# Nanobody mutations against an Exiguobacterium SMI1/KNR4 family protein

The site on this SMI1/KNR4 family protein, from an unclassified Exiguobacterium, posed a problem of mixed chemistry. Aromatic and aliphatic side chains lay among acids and lysines, so a binder had to cover nonpolar surface while accommodating charges of both signs. All structures and effects on binding described here were computed by a predictive model, and none was measured.

Target sequence: MEVEQIVKATKEIYGETSNIYVGYGRTKLVSFSYGDPLTEEEIERFEEKTKWVVPAAFRNFLRLHNGAVLFDDPEYGGGPEILSLDNIVLMNQFYKLGLRSWYPIVDLHVSVILIDSERVKAGRDDYLIWMWKTGAIEDAQYLNVEFTVWLDRFIVTHGEDFWLW

Starting nanobody (VHH, 119 residues): QVQLAETGGGLVQPGGARTLSCAASESLDSIDVVGWYRQAPGKPRELVAEINTEDETLYGDSLKGRFTISRDNAANTVNLQMNNLAPEDTALYYCNAKRFRGKDHRAYWGQGTQVTVSS

Co-folded model of the target and the binder:
Amino acid sequence: MEVEQIVKATKEIYGETSNIYVGYGRTKLVSFSYGDPLTEEEIERFEEKTKWVVPAAFRNFLRLHNGAVLFDDPEYGGGPEILSLDNIVLMNQFYKLGLRSWYPIVDLHVSVILIDSERVKAGRDDYLIWMWKTGAIEDAQYLNVEFTVWLDRFIVTHGEDFWLW
Amino acid sequence: QVQLAETGGGLVQPGGARTLSCAASESLDSIDVVGWYRQAPGKPRELVAEINTEDETLYGDSLKGRFTISRDNAANTVNLQMNNLAPEDTALYYCNAKRFRGKDHRAYWGQGTQVTVSS
């Protein structure tokens, strides 16, 4: 399954707004918003500026959307956010997240999912990390899935932190 | 439980200025990061500014120089001064508070205040 297929299916199922079941007979209204696509040149410029490496799966997402907010509360906001390239840099600078080779890609507000550039360079697929935004590096958790698998599971679980189950 | 109340939104002419205020129900000293986010219809929510307990600030890349975040500990508010507003600044502006206490990490959101810059 490719990132493009997951994004297409998500848009077909949920549209811009949708009621979803949240258990025990309850529903909630959620919304989805997506950034504009990036060119390959824009992604390459980001890599050159930061010295970070963007894995193929996340690159494919960025070619569709420079950021997204998923399962958002249409009135209050606060849904999980796949970060735009600019917001990746800003978030990393403010929160001083982890090792220099790590960069955030999903904002879960009090926690974050990051990519380990060194593992991407080594051709590894287990480059996703979860940590608290103020957490110690020692408390960070590798998710042992690559971005496409993470995104699919995140959508299927309606934006739940499934890796913490 | 932290409750946040935004005020200061409304209709503004291009080039105008406006201050948004976020009142917190608990002391700002107990909150690690307070910030402002905005969302225009059909666009992802974007960071506008954040401020921490050491008064370090973070601004969205396109917003530098026009927007200023500050803490008013006496009033227990976090304020966003917006200058030289343009139609592209039209959005719902949300206050957000983050508290990081050991393993107890929580985020709180306000209802938002609408800023509309006439075109």

Residues are numbered sequentially along each chain, without an antibody numbering scheme. In the starting model, the binder's CDR1 and CDR2 met a helical patch around target Phe94, while CDR3 lay against target His109, Val110 and the stretch from Trp132 to Thr134. Each trial was made from, and compared with, the working design, meaning the best one up to that point.

## Trial 1: K98N

K98N, in CDR3, gave a predicted loss and was not kept. Binder Lys98 had packed against target His109 while sitting near the like charge of target Lys133. Asparagine removed that charge, but the variant could not be placed reliably on the target. The shorter side chain may have sacrificed more in packing than it saved in repulsion.

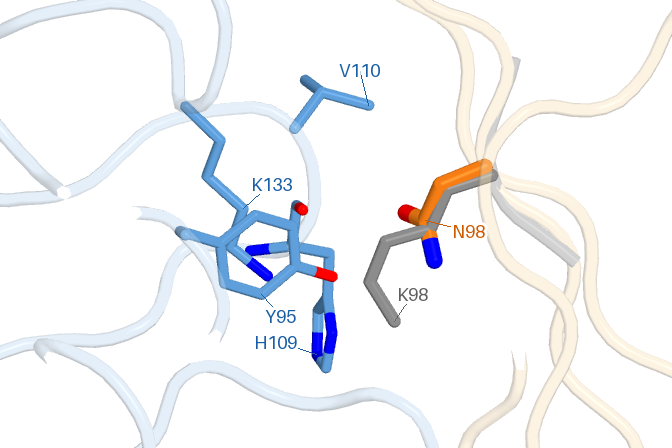
K98N near target Tyr95, His109, Val110 and Lys133, with the old side chain in gray, the new one in orange and target residues in blue. These views use one predicted model apiece and draw its polar contacts as dashes; some don't hold up in repeat predictions, and the text doesn't count them.

## Trial 2: N52L

The CDR2 mutation N52L was strongly disfavored by the calculation and was dropped. Binder Asn52 had only grazed target Phe94. Leucine might seem a good neighbour for that ring, yet the modelled binding mode became uncertain. So light an original contact did not explain so large a loss.

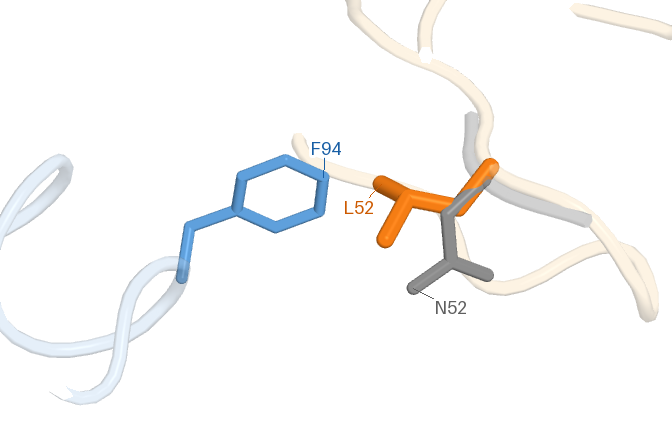
N52L beside target Phe94.

## Trial 3: L58Y

L58Y, also in CDR2, brought a large predicted loss, leaving the working design unchanged. Binder Leu58 had rested on target Leu90 and Phe94, a good match of nonpolar surfaces. No dependable complex emerged with tyrosine, whose longer, rigid ring and polar hydroxyl may have fitted poorly against the helix.

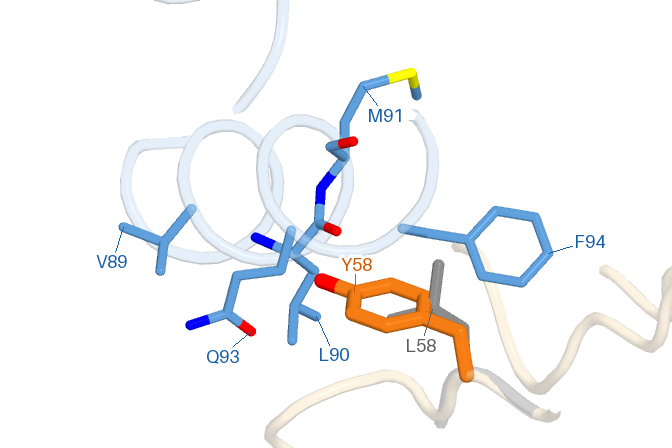
L58Y laid onto the earlier design's pose, with target Leu90, Phe94 and their neighbours.

## Trial 4: K98Y and F100L

Together, the CDR3 mutations K98Y and F100L produced a predicted gain, and both entered the working design. Binder Tyr98 kept the packing on target His109, added a hydrogen bond to it, and removed the positive charge near target Lys133. Binder Phe100 had lain against target Val110, Lys133 and Thr134. Its replacement, Leu100, packed on Val110 and Thr134 and made a backbone hydrogen bond to the latter.

Tyrosine plausibly relieved repulsion while preserving a reach that asparagine lacked. Neither mutation was tried alone, however, so the credit belonged to the pair.

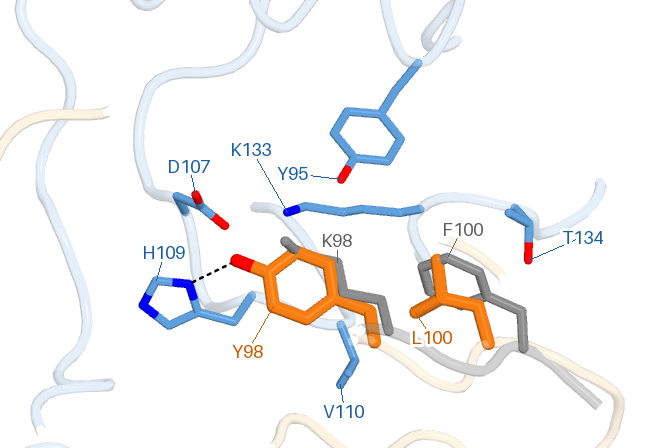
K98Y and F100L among target Tyr95, Asp107, His109, Val110, Lys133 and Thr134.

## Trial 5: V33M and Y59R

Combining V33M in CDR1 with Y59R in CDR2 was strongly disfavored, and neither was retained. In the working design, binder Val33 sat against target Phe94 and Tyr95, while binder Tyr59 merely brushed target Leu90. The variant had no trustworthy placement. Methionine may have crowded the aromatic pair, but the new charge at position 59 could also have contributed.

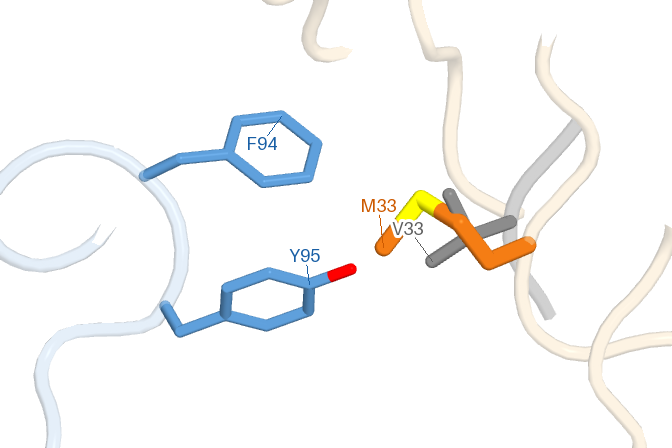
V33M beside target Phe94 and Tyr95.

## Trial 6: V33A and Y98T

V33A with Y98T led to a large predicted loss, and the pair was discarded. Binder Val33 had packed on target Phe94 and Tyr95, and binder Tyr98 had both packed on and hydrogen-bonded to target His109. With both side chains shortened, the model found no convincing arrangement. Lost contact in either region was a reasonable explanation, though the effects could not be separated.

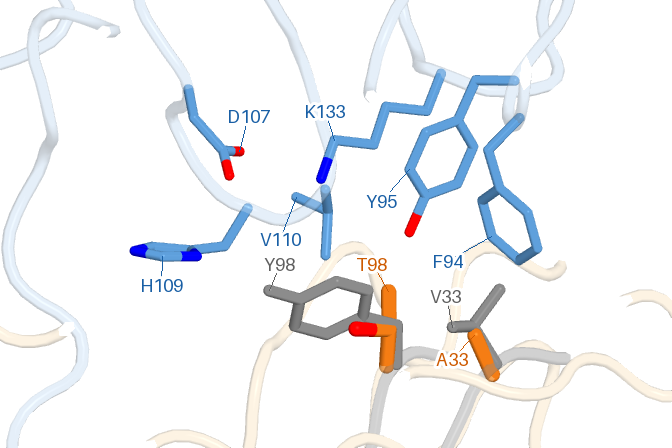
V33A and Y98T laid onto the earlier design's pose, with target residues including Phe94, Tyr95 and His109.

## Trial 7: V33F and H105W

V33F and the CDR3 mutation H105W were together heavily disfavored by the calculation, so the working design stood. Binder Val33 had contacted target Phe94 and Tyr95, and binder His105 had lain on target Val110 and Trp132. Larger rings can bury more surface if there is room, but here the complex became uncertain. Either ring, or both, may have been too bulky.

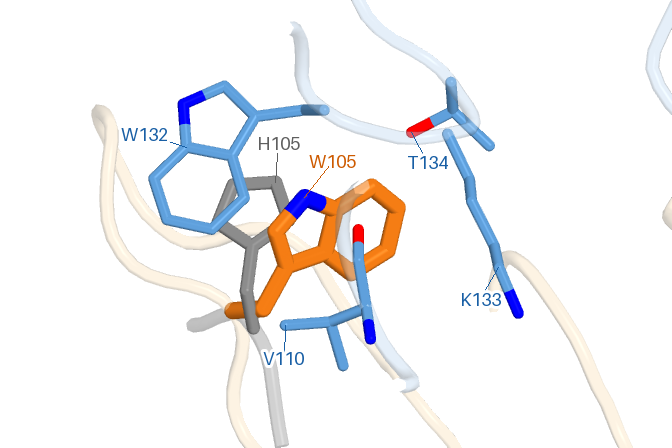
H105W near target Val110, Trp132, Lys133 and Thr134.

## Trial 8: V33P

On its own, V33P caused a large predicted loss and was set aside. The packing of binder Val33 on target Phe94 and Tyr95 gave way to a poorly defined binding mode. Proline is close to valine in size, but it restricts the backbone and lacks an amide hydrogen, so it may have distorted this end of CDR1.

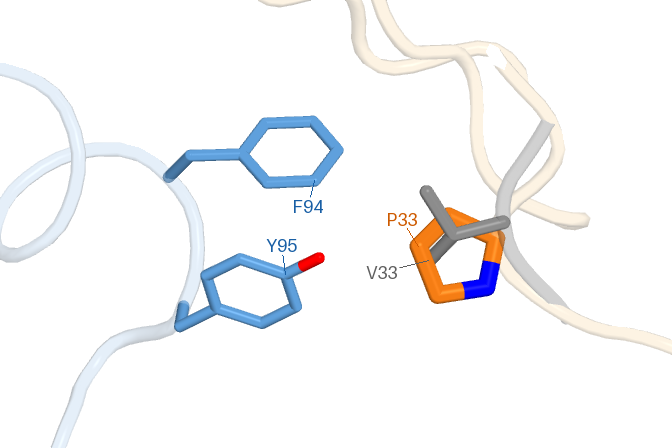
V33P next to target Phe94 and Tyr95.

## Trial 9: V33I

V33I was strongly disfavored, and valine stayed. Isoleucine retains valine's branching and nonpolar character and adds just one methylene group, yet the variant could not be positioned with confidence. This suggested a closely fitted space against target Phe94 and Tyr95. The losses with methionine, alanine and phenylalanine agreed with that reading, although each had come with a second mutation.

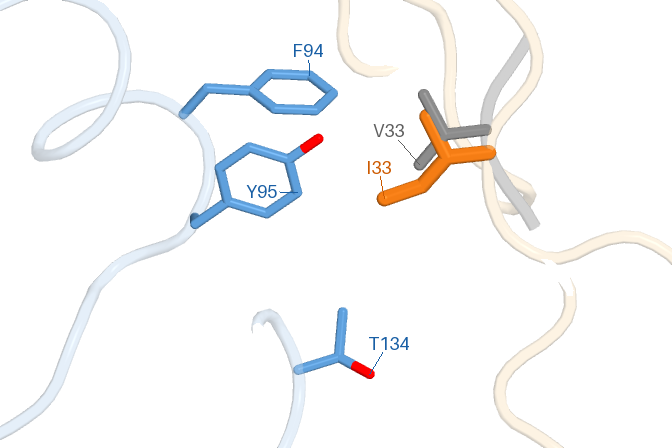
V33I with target Phe94, Tyr95 and Thr134.

## Trial 10: H105R

H105R was favored by the calculation and joined the working design. Binder Arg105 packed on target Val110 and Trp132, as histidine had. Nearby in CDR3, Leu100 gained contact with target Lys133, and Arg101 with target Thr134. Arginine's flexible chain and flat, charged tip suit a tryptophan neighbour, and the added contacts suggested that the loop had settled more closely onto the target.

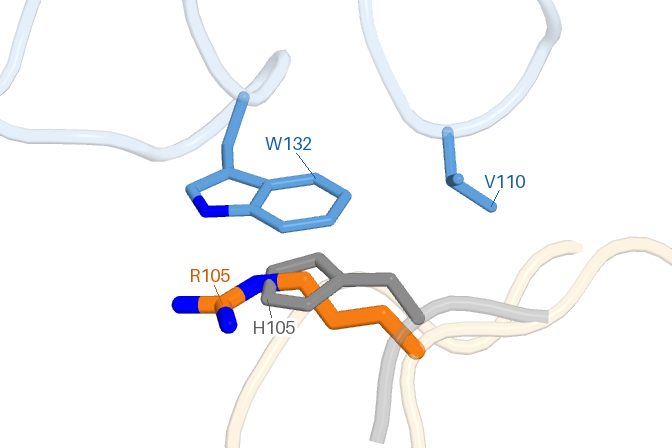
H105R beside target Val110 and Trp132.

## Trial 11: R106A

R106A, in CDR3, left the prediction essentially unchanged and was not carried forward. Both arginine and alanine made only glancing contact with target Val110. The long side chain therefore appeared to contribute little to the interface.

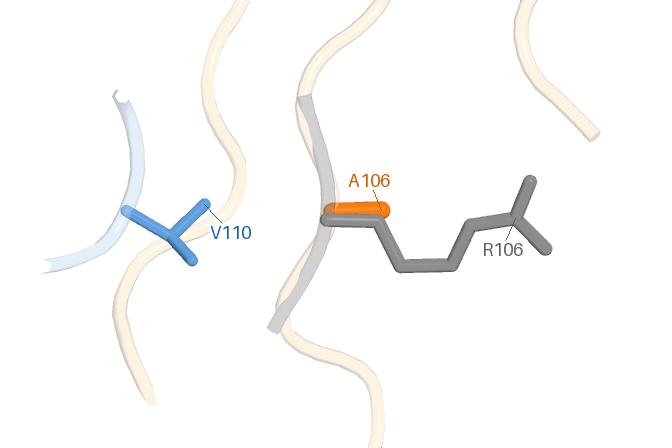
R106A near target Val110.

## Trial 12: K103R

The CDR3 mutation K103R was about neutral in the calculation, and the working design kept lysine. Neither side chain held a persistent contact with the target. Exchanging one positive residue for another presumably changed little that the target could sense.

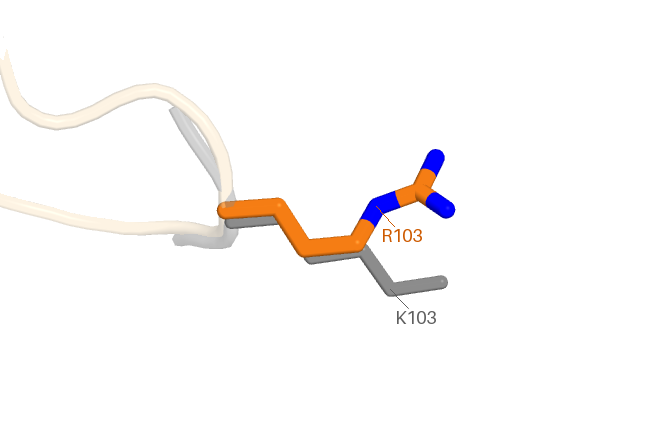
K103R, with no target residue close enough to be drawn.

## Trial 13: E56A

E56A, in CDR2, resulted in a predicted loss and was not adopted. Binder Glu56 had formed a salt bridge with target Lys96, whereas alanine only skimmed target Phe94. The hydrogen bond from binder Arg45 to the backbone of target Gly79 also disappeared. Removing the charge pair beside the nonpolar patch was the simplest explanation, possibly compounded by that second change.

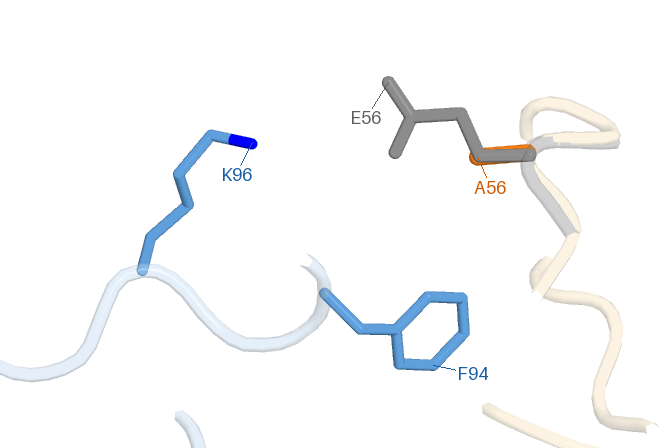
E56A with target Phe94 and Lys96.

## Trial 14: L58W

With L58W came a large predicted loss, so leucine remained. Binder Leu58 had fitted against target Leu90 and Phe94, but tryptophan yielded no reliable complex. As tyrosine had fared similarly, this part of the helix seemed to accommodate an aliphatic side chain better than a large aromatic one.

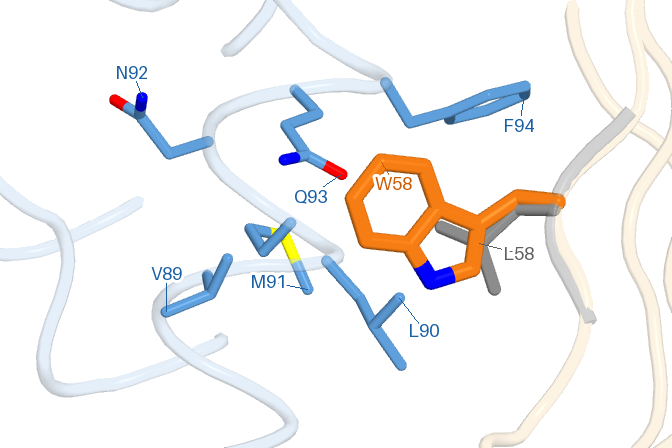
L58W laid onto the earlier design's pose, with target residues Val89 through Phe94.

## Trial 15: Y59V

Y59V, in CDR2, gave a predicted gain and was taken into the working design. Valine, like tyrosine before it, scarcely reached target Leu90. Elsewhere, the binder's framework Tyr94 lost its packing on target Tyr76. These contacts did not account for the gain, although an indirect effect on neighbouring binder Leu58 was conceivable.

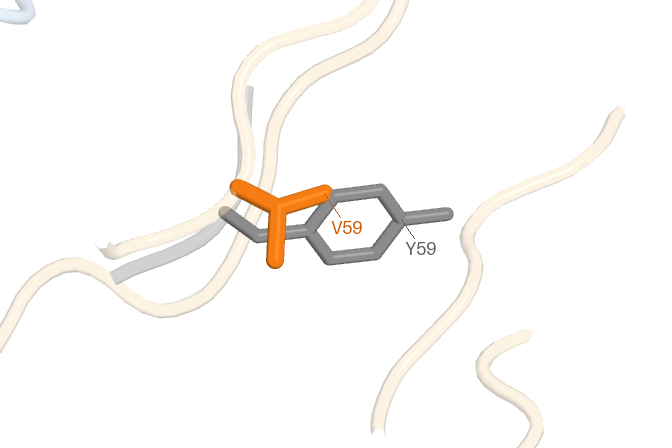
Y59V, with no target residue near enough to be drawn.

## Trial 16: R105L

R105L was strongly disfavored by the calculation, and arginine was retained. In the working design at this stage, binder Arg105 packed on target Trp132. With leucine, the binder's placement became doubtful. Histidine and arginine both offer a flat, polar group, which may have suited the indole ring better than a branched hydrocarbon did. Tryptophan is also flat, but it had been tried only alongside V33F and could not test this idea.

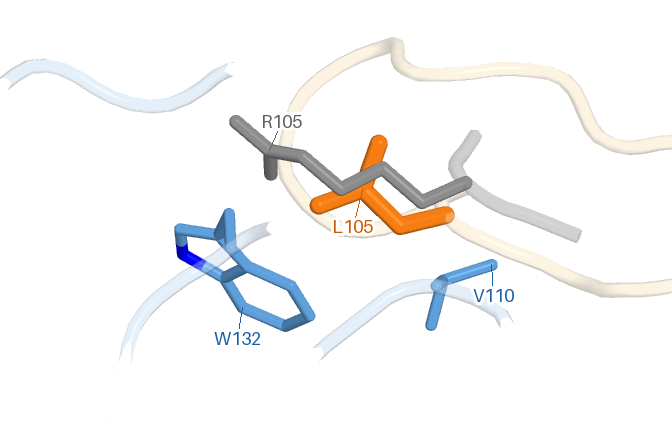
R105L beside target Val110 and Trp132.

## The final design: Y59V, K98Y, F100L and H105R

The best design overall came from trial 15 and carried Y59V, K98Y, F100L and H105R. It showed a large predicted gain over the start, and its interface was modelled with confidence.

Final sequence: QVQLAETGGGLVQPGGARTLSCAASESLDSIDVVGWYRQAPGKPRELVAEINTEDETLVGDSLKGRFTISRDNAANTVNLQMNNLAPEDTALYYCNAYRLRGKDRRAYWGQGTQVTVSS

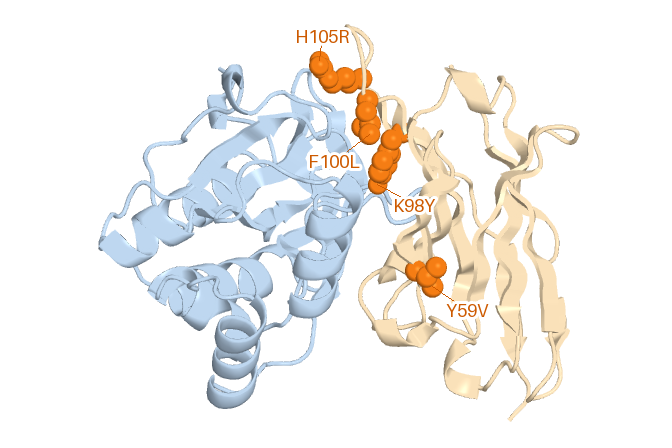
The whole final complex, with the target in pale blue, the binder in pale orange and side chains that differ from the start as orange spheres.

## What the predictions favored at this site

Against the target's Leu90, Phe94 and Tyr95, the predictions favored modestly sized aliphatic side chains, namely binder Val33 and Leu58. Polar binder residues surrounded them: Glu50 hydrogen-bonded to target Tyr95, Asn52 packed on target Phe94 in the final model, and Glu56 paired with target Lys96. Valine was preferred to tyrosine at binder position 59, for unclear reasons.

In CDR3, the favored combination was Tyr98, offering a ring and a hydrogen bond to target His109, with Leu100 against target Val110, Lys133 and Thr134. Arginine was the best residue tried at binder position 105, facing target Trp132. The framework also contributed contacts that no trial tested directly, including Arg45 with target Asp72, Trp109 with target Gly78 and His109, and Gln111 with target Tyr76.

The calculations argued against replacing binder Val33, even with isoleucine, and against large aromatics at 58, leucine at 52 or 105, a short polar side chain at 98, and removal of the acid at 56. Added bulk or hydrophobicity alone was not a dependable route to better predicted binding.